Substitutions in a minibinder against diamine acetyltransferase 1

The target was diamine acetyltransferase 1 from Clostridium, possibly represented by a single domain. Its site drew on helices, strands and loops, which presented aromatic rings, charged side chains and exposed backbone to an 87-residue helical minibinder. All structures and outcomes described here were predicted by computation, and none was measured in an experiment.

Target sequence: MGYIETKIKGLKFKETTEEDIPVILEFIKKIAVYEKMLDQVVATKETLKKSIFQNNRAHALLVEFNDKVIGYIIYFFNFSTFIGKAGLYLEDIYIDPEYRGNGIGKEAFATLVHIAKAEKCERMEWVCLDWNEPSLNFYESIGAKQMNQWIIHRLDKEAIQKIDKYGL

Starting binder sequence: QSYGDYKKFFDEVFKIADEILKEDKENGGKKSSEELGKEFLEQIEELVKDYPFMQKLYDKLAQKSTFEDVLNFFRMNVRRFLTSSHF

Predicted structure:
Amino acid sequence: MGYIETKIKGLKFKETTEEDIPVILEFIKKIAVYEKMLDQVVATKETLKKSIFQNNRAHALLVEFNDKVIGYIIYFFNFSTFIGKAGLYLEDIYIDPEYRGNGIGKEAFATLVHIAKAEKCERMEWVCLDWNEPSLNFYESIGAKQMNQWIIHRLDKEAIQKIDKYGL
Amino acid sequence: QSYGDYKKFFDEVFKIADEILKEDKENGGKKSSEELGKEFLEQIEELVKDYPFMQKLYDKLAQKSTFEDVLNFFRMNVRRFLTSSHF
């Protein structure tokens, strides 16, 4: 059974299987409802199945507290050419609001560190909003360095589709 | 500042957005996106006085002018906030 125990009583993380796809999708939709963007969610059970379980593009854990699923964690492995090894990239730690402020997010982060060590990663990376001072302070306190000269660039689906193989 | 304090700010932002669109619809939907955006920004300016820890986010709104631009700015920020690891 794919559970990761924690030091917090009642808290554990489930290593997901395909049976968990409906729950993962429900959390994605819950976030989108709050943002008033539910009609723009293009993720489906089939895209999650392909990405997470067939192609291993990302990995998902469920956050379980007292036998209730209260959130999810999404991470994936990227690569550092200078290190020559995988790094762990943290995409999401989502926890239902009523369960926040009690150390669950910190324990989720610690679990990802253990996963990175087990996978022999020598780097972990994530992004944080520059106005989210409590999170920024936490990350500094555990030794993270801001890569403030590295600006994220993104092409969305439409932009990708406008670029032909021979058209740059 | 707690997760709840930040979430309350965003709850108010989206409530303001809903109220602006509702009032315009009730008056015949005649305001331009730029006029609605100005109203949105003005109400956000007042809101931030009650949420001074959001000043850094507010300062980034200077380039936004249409209702949709302002709304999408907040959507982008709230999505990452909701999935942050600290809280």
């Amino acid at each position: 059974m794919g559970y990761i125990e924690t030091k917090i009583k009642g808290l554990k993380f489930k290593e997901t299987t395909e049976e968990d796809i409906p729950v993962i999708l429900e959390f994605i939709k819950k976030i989108a409802v709050y943002e008033k963007m539910l009609d723009q969610v293009v993720a489906t059970k089939e895209t999650l199945k392909k990405s997470i379980f067939q192609n291993n593009r990302a990995h998902a854990l469920l956050v379980e507290f007292n036998d209730k699923v209260i959130g999810y964690i999404i991470y994936f492995f990227n690569f550092s050419t200078f290190i020559g090894k995988a790094g762990l990239y943290l995409e999401d730690i989502y926890i239902d609001p009523e369960y926040r402020g009690n150390g669950i997010g910190k324990e989720a982060f610690a679990t990802l560190v253990h996963i990175a060590k087990a996978e022999k990663c020598e780097r972990m990376e994530w992004v944080c909003l520059d106005w989210n001072e409590p999170s920024l302070n936490f990350y500094e306190s555990i030794g993270a360095k801001q890569m403030n000269q590295w600006i994220i660039h993104r092409l969305d689906k439409e932009a990708i589709q406008k670029i032909d193989k021979y058209g740059l | 500042q707690s997760y709840g304090d930040y979430k309350k700010f965003f709850d108010e932002v989206f409530k303001i957005a809903d109220e602006i669109l509702k009032e315009d619809k009730e008056n015949g939907g005649k305001k331009s996106s730029e006029e609605l955006g100005k109203e949105f920004l003005e109400q956000i300016e007042e809101l931030v006085k009650d949420y001074p820890f959001m000043q850094k986010l507010y300062d980034k709104l200077a380039q936004k002018s249409t209702f949709e631009d302002v709304l999408n700015f907040f959507r982008m920020n709230v999505r990452r906030f909701l999935t942050s690891s600290h809280f």

In the starting complex, the binder's first helix lay against target Y34, K36, P97 and R100, while side chains from its first, third and fourth helices gathered around target W131. The fourth helix also met the acidic target residues E35, E91 and D92, then gave way to a short tail, residues 84 to 87. Each candidate was made from the working design, the best one so far, and compared with it.

The first candidate carried Y3F in the first helix, and predicted binding was improved. Both rings rested on target P97 and R100, so the tyrosine hydroxyl appeared dispensable. Elsewhere, binder H86 lost its contacts with target P134, S135 and F138. These changes did not explain the gain, but Y3F was carried forward.

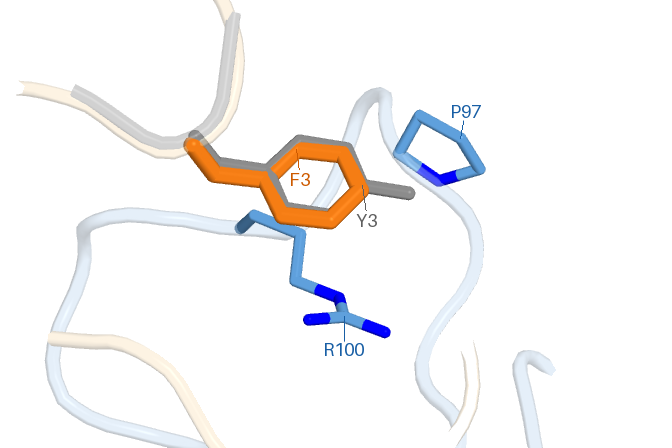
Y3F beside target P97 and R100, with the old side chain in gray, the new one in orange and target residues in blue. Here and below, any dashes link polar atoms that lie close in one sampled model; the text follows the consensus of the predictions, so the two can differ.

R80K, in the fourth helix, left predicted binding essentially unchanged. Arginine had formed salt bridges with target E91 and D92, hydrogen-bonded to the E91 backbone and touched L129. Lysine gave up the polar contacts and lay against target V127 and L129. The salt bridges may have been worth little once the cost of stripping water from the charges was paid. The working design kept arginine.

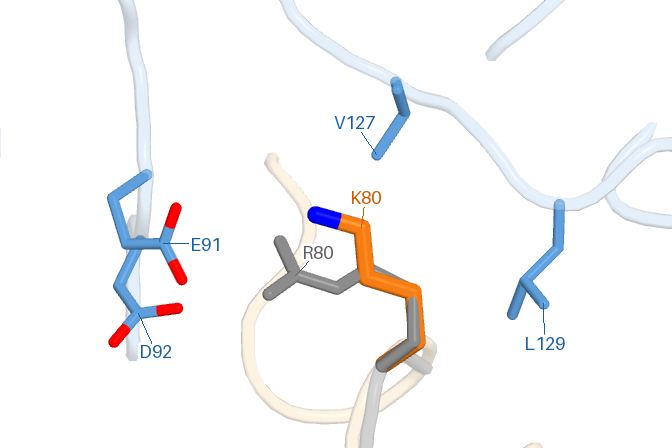
R80K with target E91, D92, V127 and L129.

With F87D at the end of the tail, predicted binding was again about the same. Phenylalanine had only grazed target G101, whereas aspartate touched G101 and G103 and hydrogen-bonded to the backbone of G103 and G105. Backbone amides are natural partners for a carboxylate, but here they brought no net advantage, and the substitution was set aside.

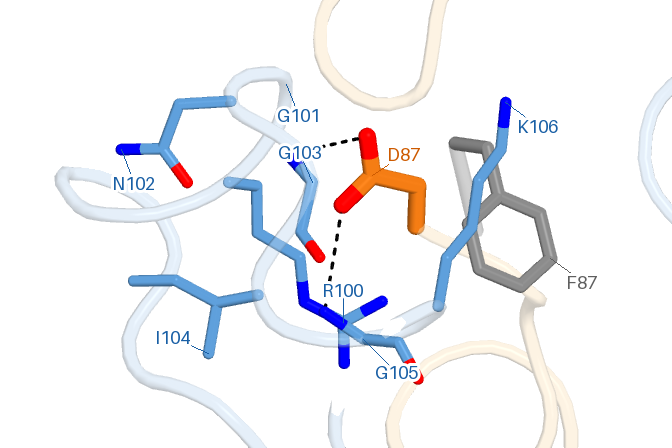
F87D beside the target segment from R100 to K106.

K7M, in the first helix, made no appreciable difference to predicted binding. Lysine had leaned on target P97, and methionine turned to target Y34, while binder D11 lost its backbone hydrogen bond to that tyrosine. The exchange seemed an even one, and lysine stayed.

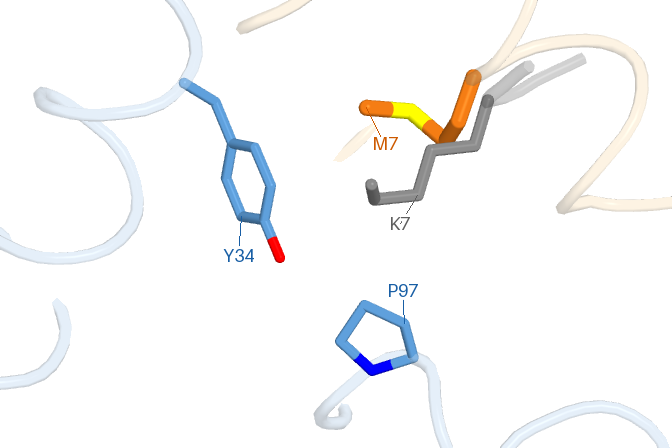
K7M with target Y34 and P97.

The next candidate, R80W, reduced predicted binding. Tryptophan kept the contact with target L129 but none of arginine's bonds to E91 and D92, and binder D11 and F14 lost contacts with target Y34. Since lysine had shed the same salt bridges without penalty, the bulk and rigidity of the indole, or the missing positive charge, were likelier causes. The substitution was dropped.

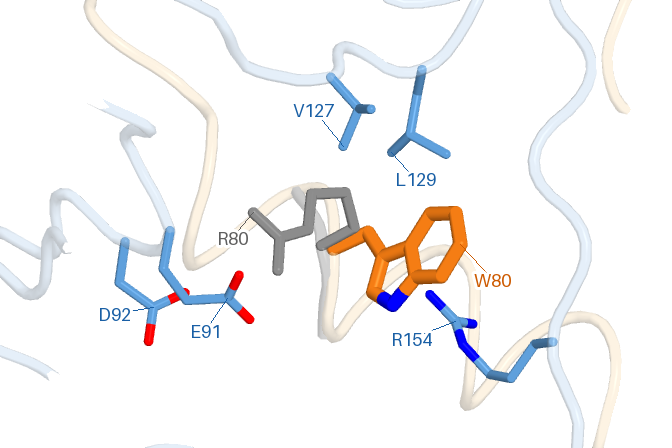
R80W among target E91, D92, V127, L129 and R154.

Predicted binding was improved by S85P, in the tail. Serine had made only glancing contact with target I93 and S135, whereas proline sat against I93 and G105. Its neighbours engaged as well: binder S84 formed a backbone-to-backbone hydrogen bond with target I93, H86 reached target P134, and F87 reached target F109. Because its ring restricts backbone rotation, proline plausibly held the whole tail in a shape suited to the site. S85P joined Y3F in the working design.

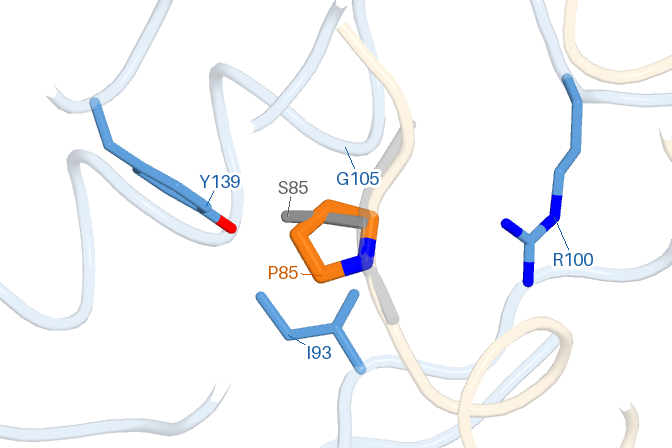
S85P with target I93, R100, G105 and Y139.

The pair V70I/P85N greatly reduced predicted binding. Binder position 70, in the fourth helix, had no lasting contact with the target in either form. Asparagine kept proline's contacts with target I93 and G105 and added a hydrogen bond to Y139, but the first helix lost contacts with target Y34 and P97. A more flexible tail could have been responsible, although this candidate did not separate the two substitutions. Neither was kept.

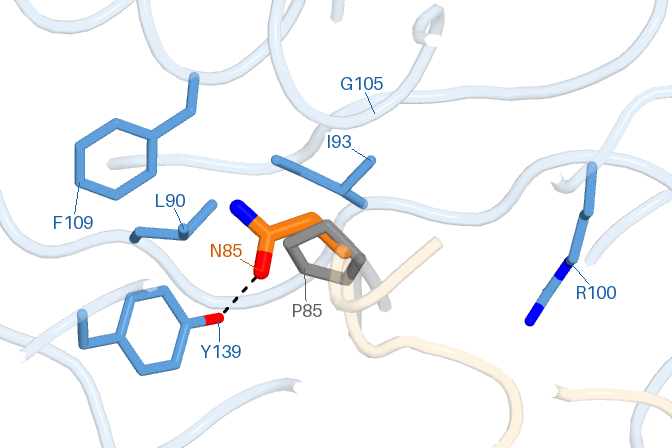
P85N with target L90, I93, G105, F109 and Y139.

When N72Y was introduced into the binder's fourth helix, predicted binding was reduced. Neither side chain touched the target consistently, so the effect was presumably indirect. Binder M76 gained a contact with target M37, while D11 and F14 lost contacts with target Y34 and S84 lost its backbone hydrogen bond to target R100. The larger ring may have shifted how the binder sat, and asparagine was retained.

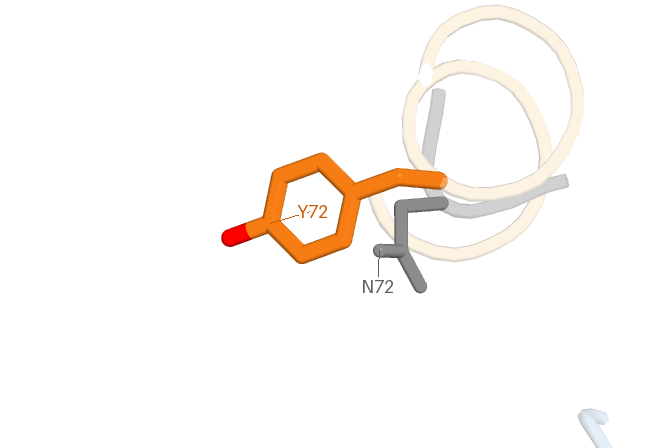
N72Y on the binder, with no target residue near enough to be drawn.

For R79Y/P85V, predicted binding was sharply reduced. In the fourth helix, tyrosine exchanged arginine's salt bridge with target E35 for a backbone hydrogen bond to that residue and a contact with target I31. Valine still met target I93 and G105, and its backbone bonded to S135, yet the first helix again loosened from target Y34 and P97. The lost charge pair, the lost proline or both could have accounted for the result, and the working design stood.

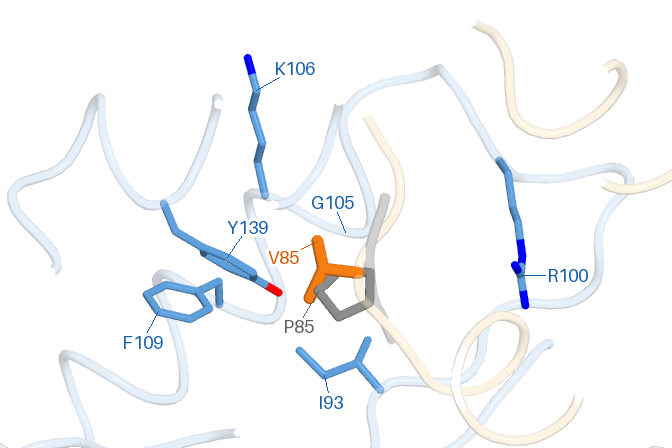
P85V with target I93, G105, K106, F109 and Y139.

F53W/P85W reduced predicted binding. Binder position 53, in a loop, made no persistent target contact before or after. Tryptophan 85 reached well beyond proline's partners, to target L90, K106, F109, F138 and Y139, but binder F87 lost its hold on target F109 and S135. The indole appeared to compete with F87 for the same surface, though an effect of F53W could not be excluded. Both substitutions were discarded.

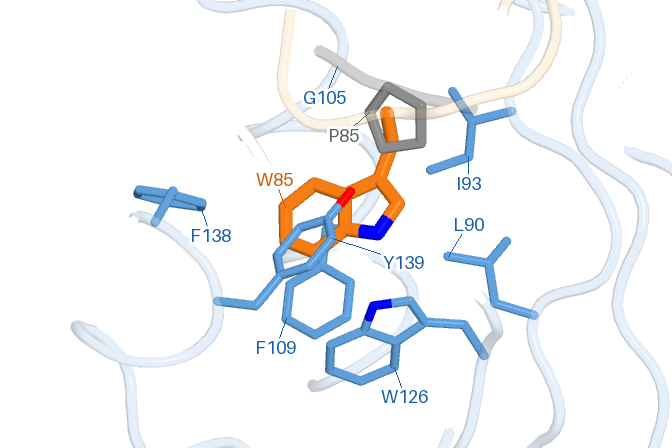
P85W among target L90, I93, G105, F109, F138 and Y139.

P85A, made alone, strongly reduced predicted binding. Alanine touched target I93 but no longer G105. The backbone hydrogen bond between binder S84 and target I93 disappeared, and binder F87 came away from target K106 and F109. Contacts that had arrived with proline thus left with it, supporting the inference that it organized its neighbours. Proline remained.

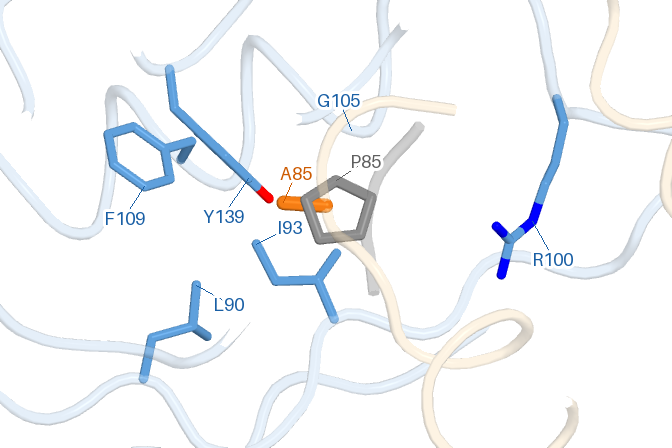
P85A with target L90, I93, G105, F109 and Y139.

With R75M/L82D, both in the fourth helix, the reduction in predicted binding was large. Methionine preserved the contact with target M37 but could not reproduce arginine's hydrogen bonds to the backbone of E35 and K36. Leucine had rested against target Y34 and Y94, with its backbone bonded to R100, whereas aspartate merely brushed V33, I93 and Y94. A carboxylate is generally a poor partner for aromatic faces, but either substitution could have been costly, and neither was adopted.

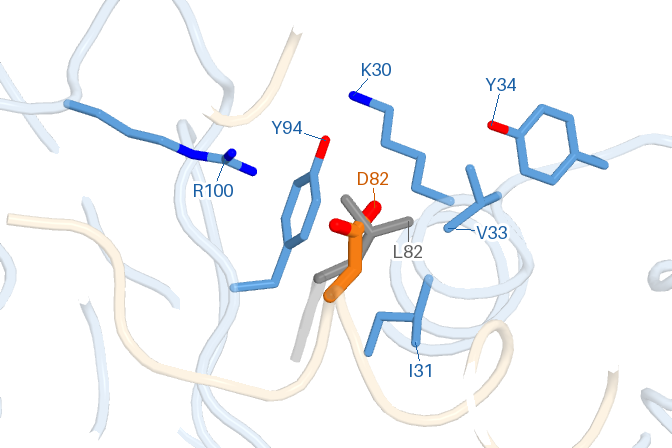
L82D with target I31, V33, Y34, Y94 and R100.

A17S/R80K improved predicted binding. Binder position 17, in the first helix, had no stable target contact as alanine or serine. Lysine 80 surrendered arginine's bonds to target E91 and D92, lay along V127 and L129, and this time hydrogen-bonded to the V127 backbone. Nearby, binder N77 gained packing against target W131, and F81 against target L129. R80K alone had been neutral before proline 85 was present, so the gain could have come from serine 17, from lysine in its new setting, or from the two together. Both entered the working design.

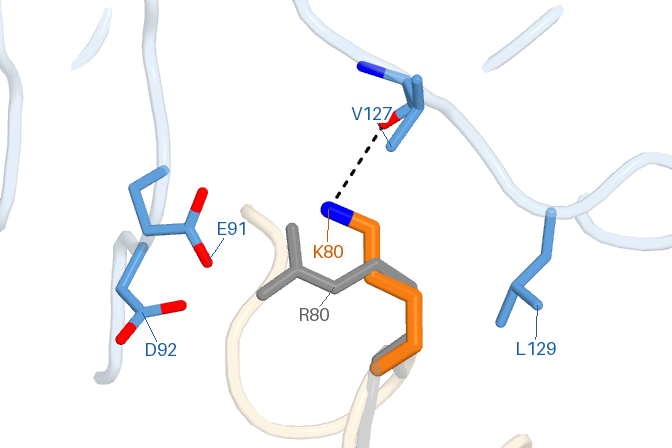
R80K beside target E91, D92, V127 and L129.

After L57F, in the third helix, predicted binding was effectively unchanged. Phenylalanine lay against target W131 as leucine had, while contacts lapsed between binder F10 and target Y34 and between binder R75 and target K36. Either hydrophobic side chain seemed adequate beside the indole, and leucine was kept.

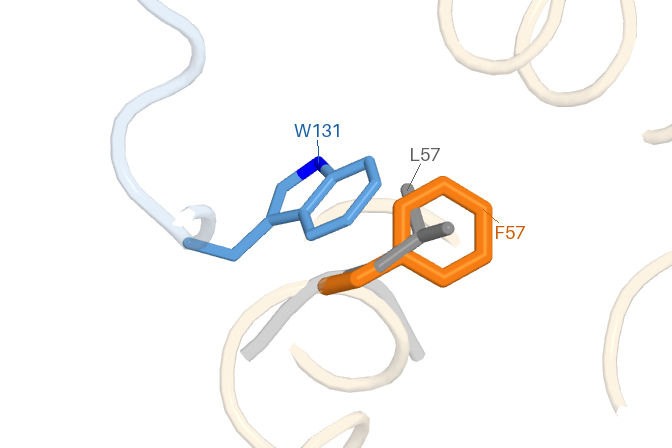
L57F beside target W131.

P85N, now as a single substitution, reduced predicted binding. Asparagine preserved proline's contacts with target I93, G105 and S135 and added a hydrogen bond to the G105 backbone, but binder F87 lost target F109. The added bond apparently did not make up for a less constrained tail, and the candidate was not taken further.

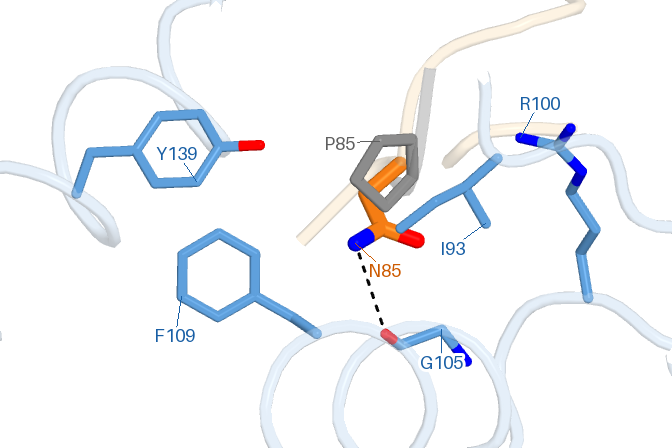
P85N with target I93, R100, G105, F109 and Y139.

In the fourth helix, N77L greatly reduced predicted binding. Asparagine had both hydrogen-bonded to target W131 and rested against it, whereas leucine scarcely reached W131 or L129. More distant contacts with target Y34, K36 and R100 were also lost. As the two side chains are similar in size, the amide's hydrogen bond probably helped to position the helix. Asparagine stayed.

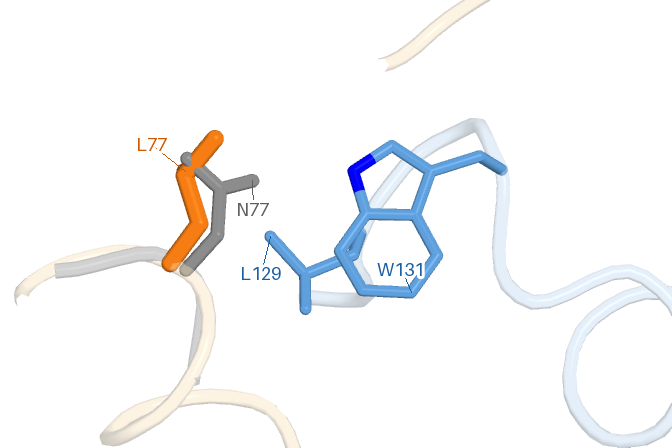
N77L with target L129 and W131.

P85M brought a large reduction in predicted binding. Methionine kept target G105 and S135 and extended to K106, F138 and Y139, but it left I93. Binder F87 again lost target F109, and binder F81 lost target L129 and N132. A long, flexible hydrophobic chain seemed unable to stand in for proline's ring, and the substitution was rejected.

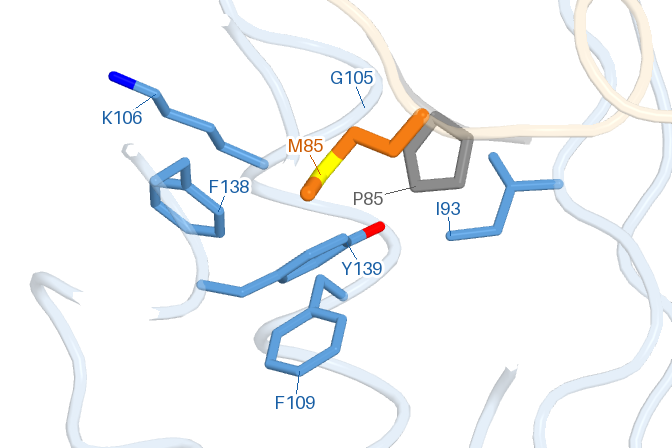
P85M among target I93, G105, K106, F109, F138 and Y139.

The candidate R79K/F87Y showed reduced predicted binding. Lysine still touched target E35 but lacked arginine's salt bridge. Tyrosine kept the partners of phenylalanine and added a contact with target G105 and a hydrogen bond to Y139, while contacts elsewhere with target Y34, P97 and L129 fell away. The loss could not be assigned to either substitution alone, and neither was carried forward.

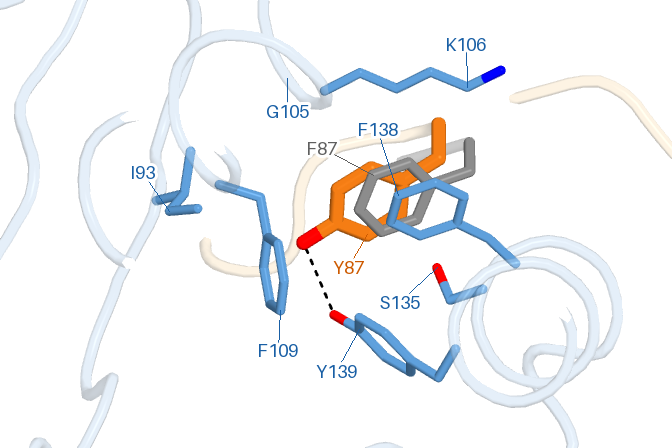
F87Y with target G105, K106, F109, S135, F138 and Y139.

The best design overall was Y3F/A17S/R80K/S85P. Its predicted binding was greatly improved over that of the starting binder, and its interface was modelled with confidence.

Final binder sequence: QSFGDYKKFFDEVFKISDEILKEDKENGGKKSSEELGKEFLEQIEELVKDYPFMQKLYDKLAQKSTFEDVLNFFRMNVRKFLTSPHF

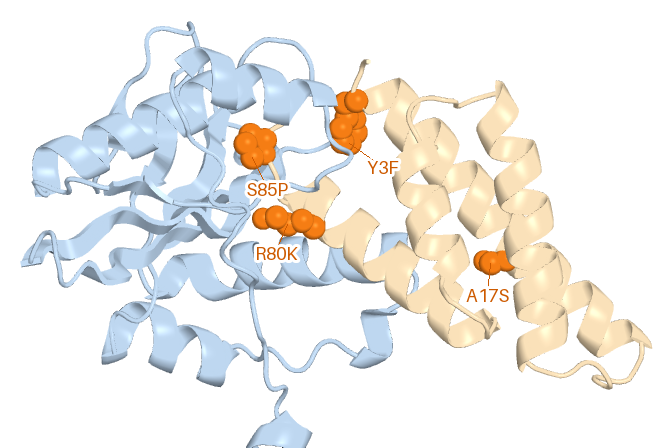
The whole final complex, with the target in pale blue, the binder in pale orange and the side chains that differ from the start as orange spheres.

Taken together, the predictions favored a binder that covered two aromatic residues of the target and laid a constrained tail along target I93. Target W131 was surrounded by binder Y6, F10, M54, K56, L57 and F81, with a hydrogen bond from N77, and target Y34 was met by binder F10, D11, F14, V78 and L82. Salt bridges joined binder D18, K60 and R79 to target K36, D130 and E35, respectively. Binder T83 and S84 paired with the backbone of target I93, and with proline at 85, binder F87 lay against target K106, F109, F138 and Y139.

The clearest predicted preferences in the binder were for proline at 85 and a hydrogen-bonding asparagine at 77. Phenylalanine was favored over tyrosine at 3, position 80 suited a flexible cation, with lysine favored in company with serine 17, and positions 7 and 57 tolerated the alternatives tried. Paired substitutions argued less directly for keeping arginine at 75 and 79 and leucine at 82. The predictions disfavored tyrosine at 72, leucine at 77, tryptophan at 80 and every candidate that replaced proline 85, even when the new side chain touched more of the target.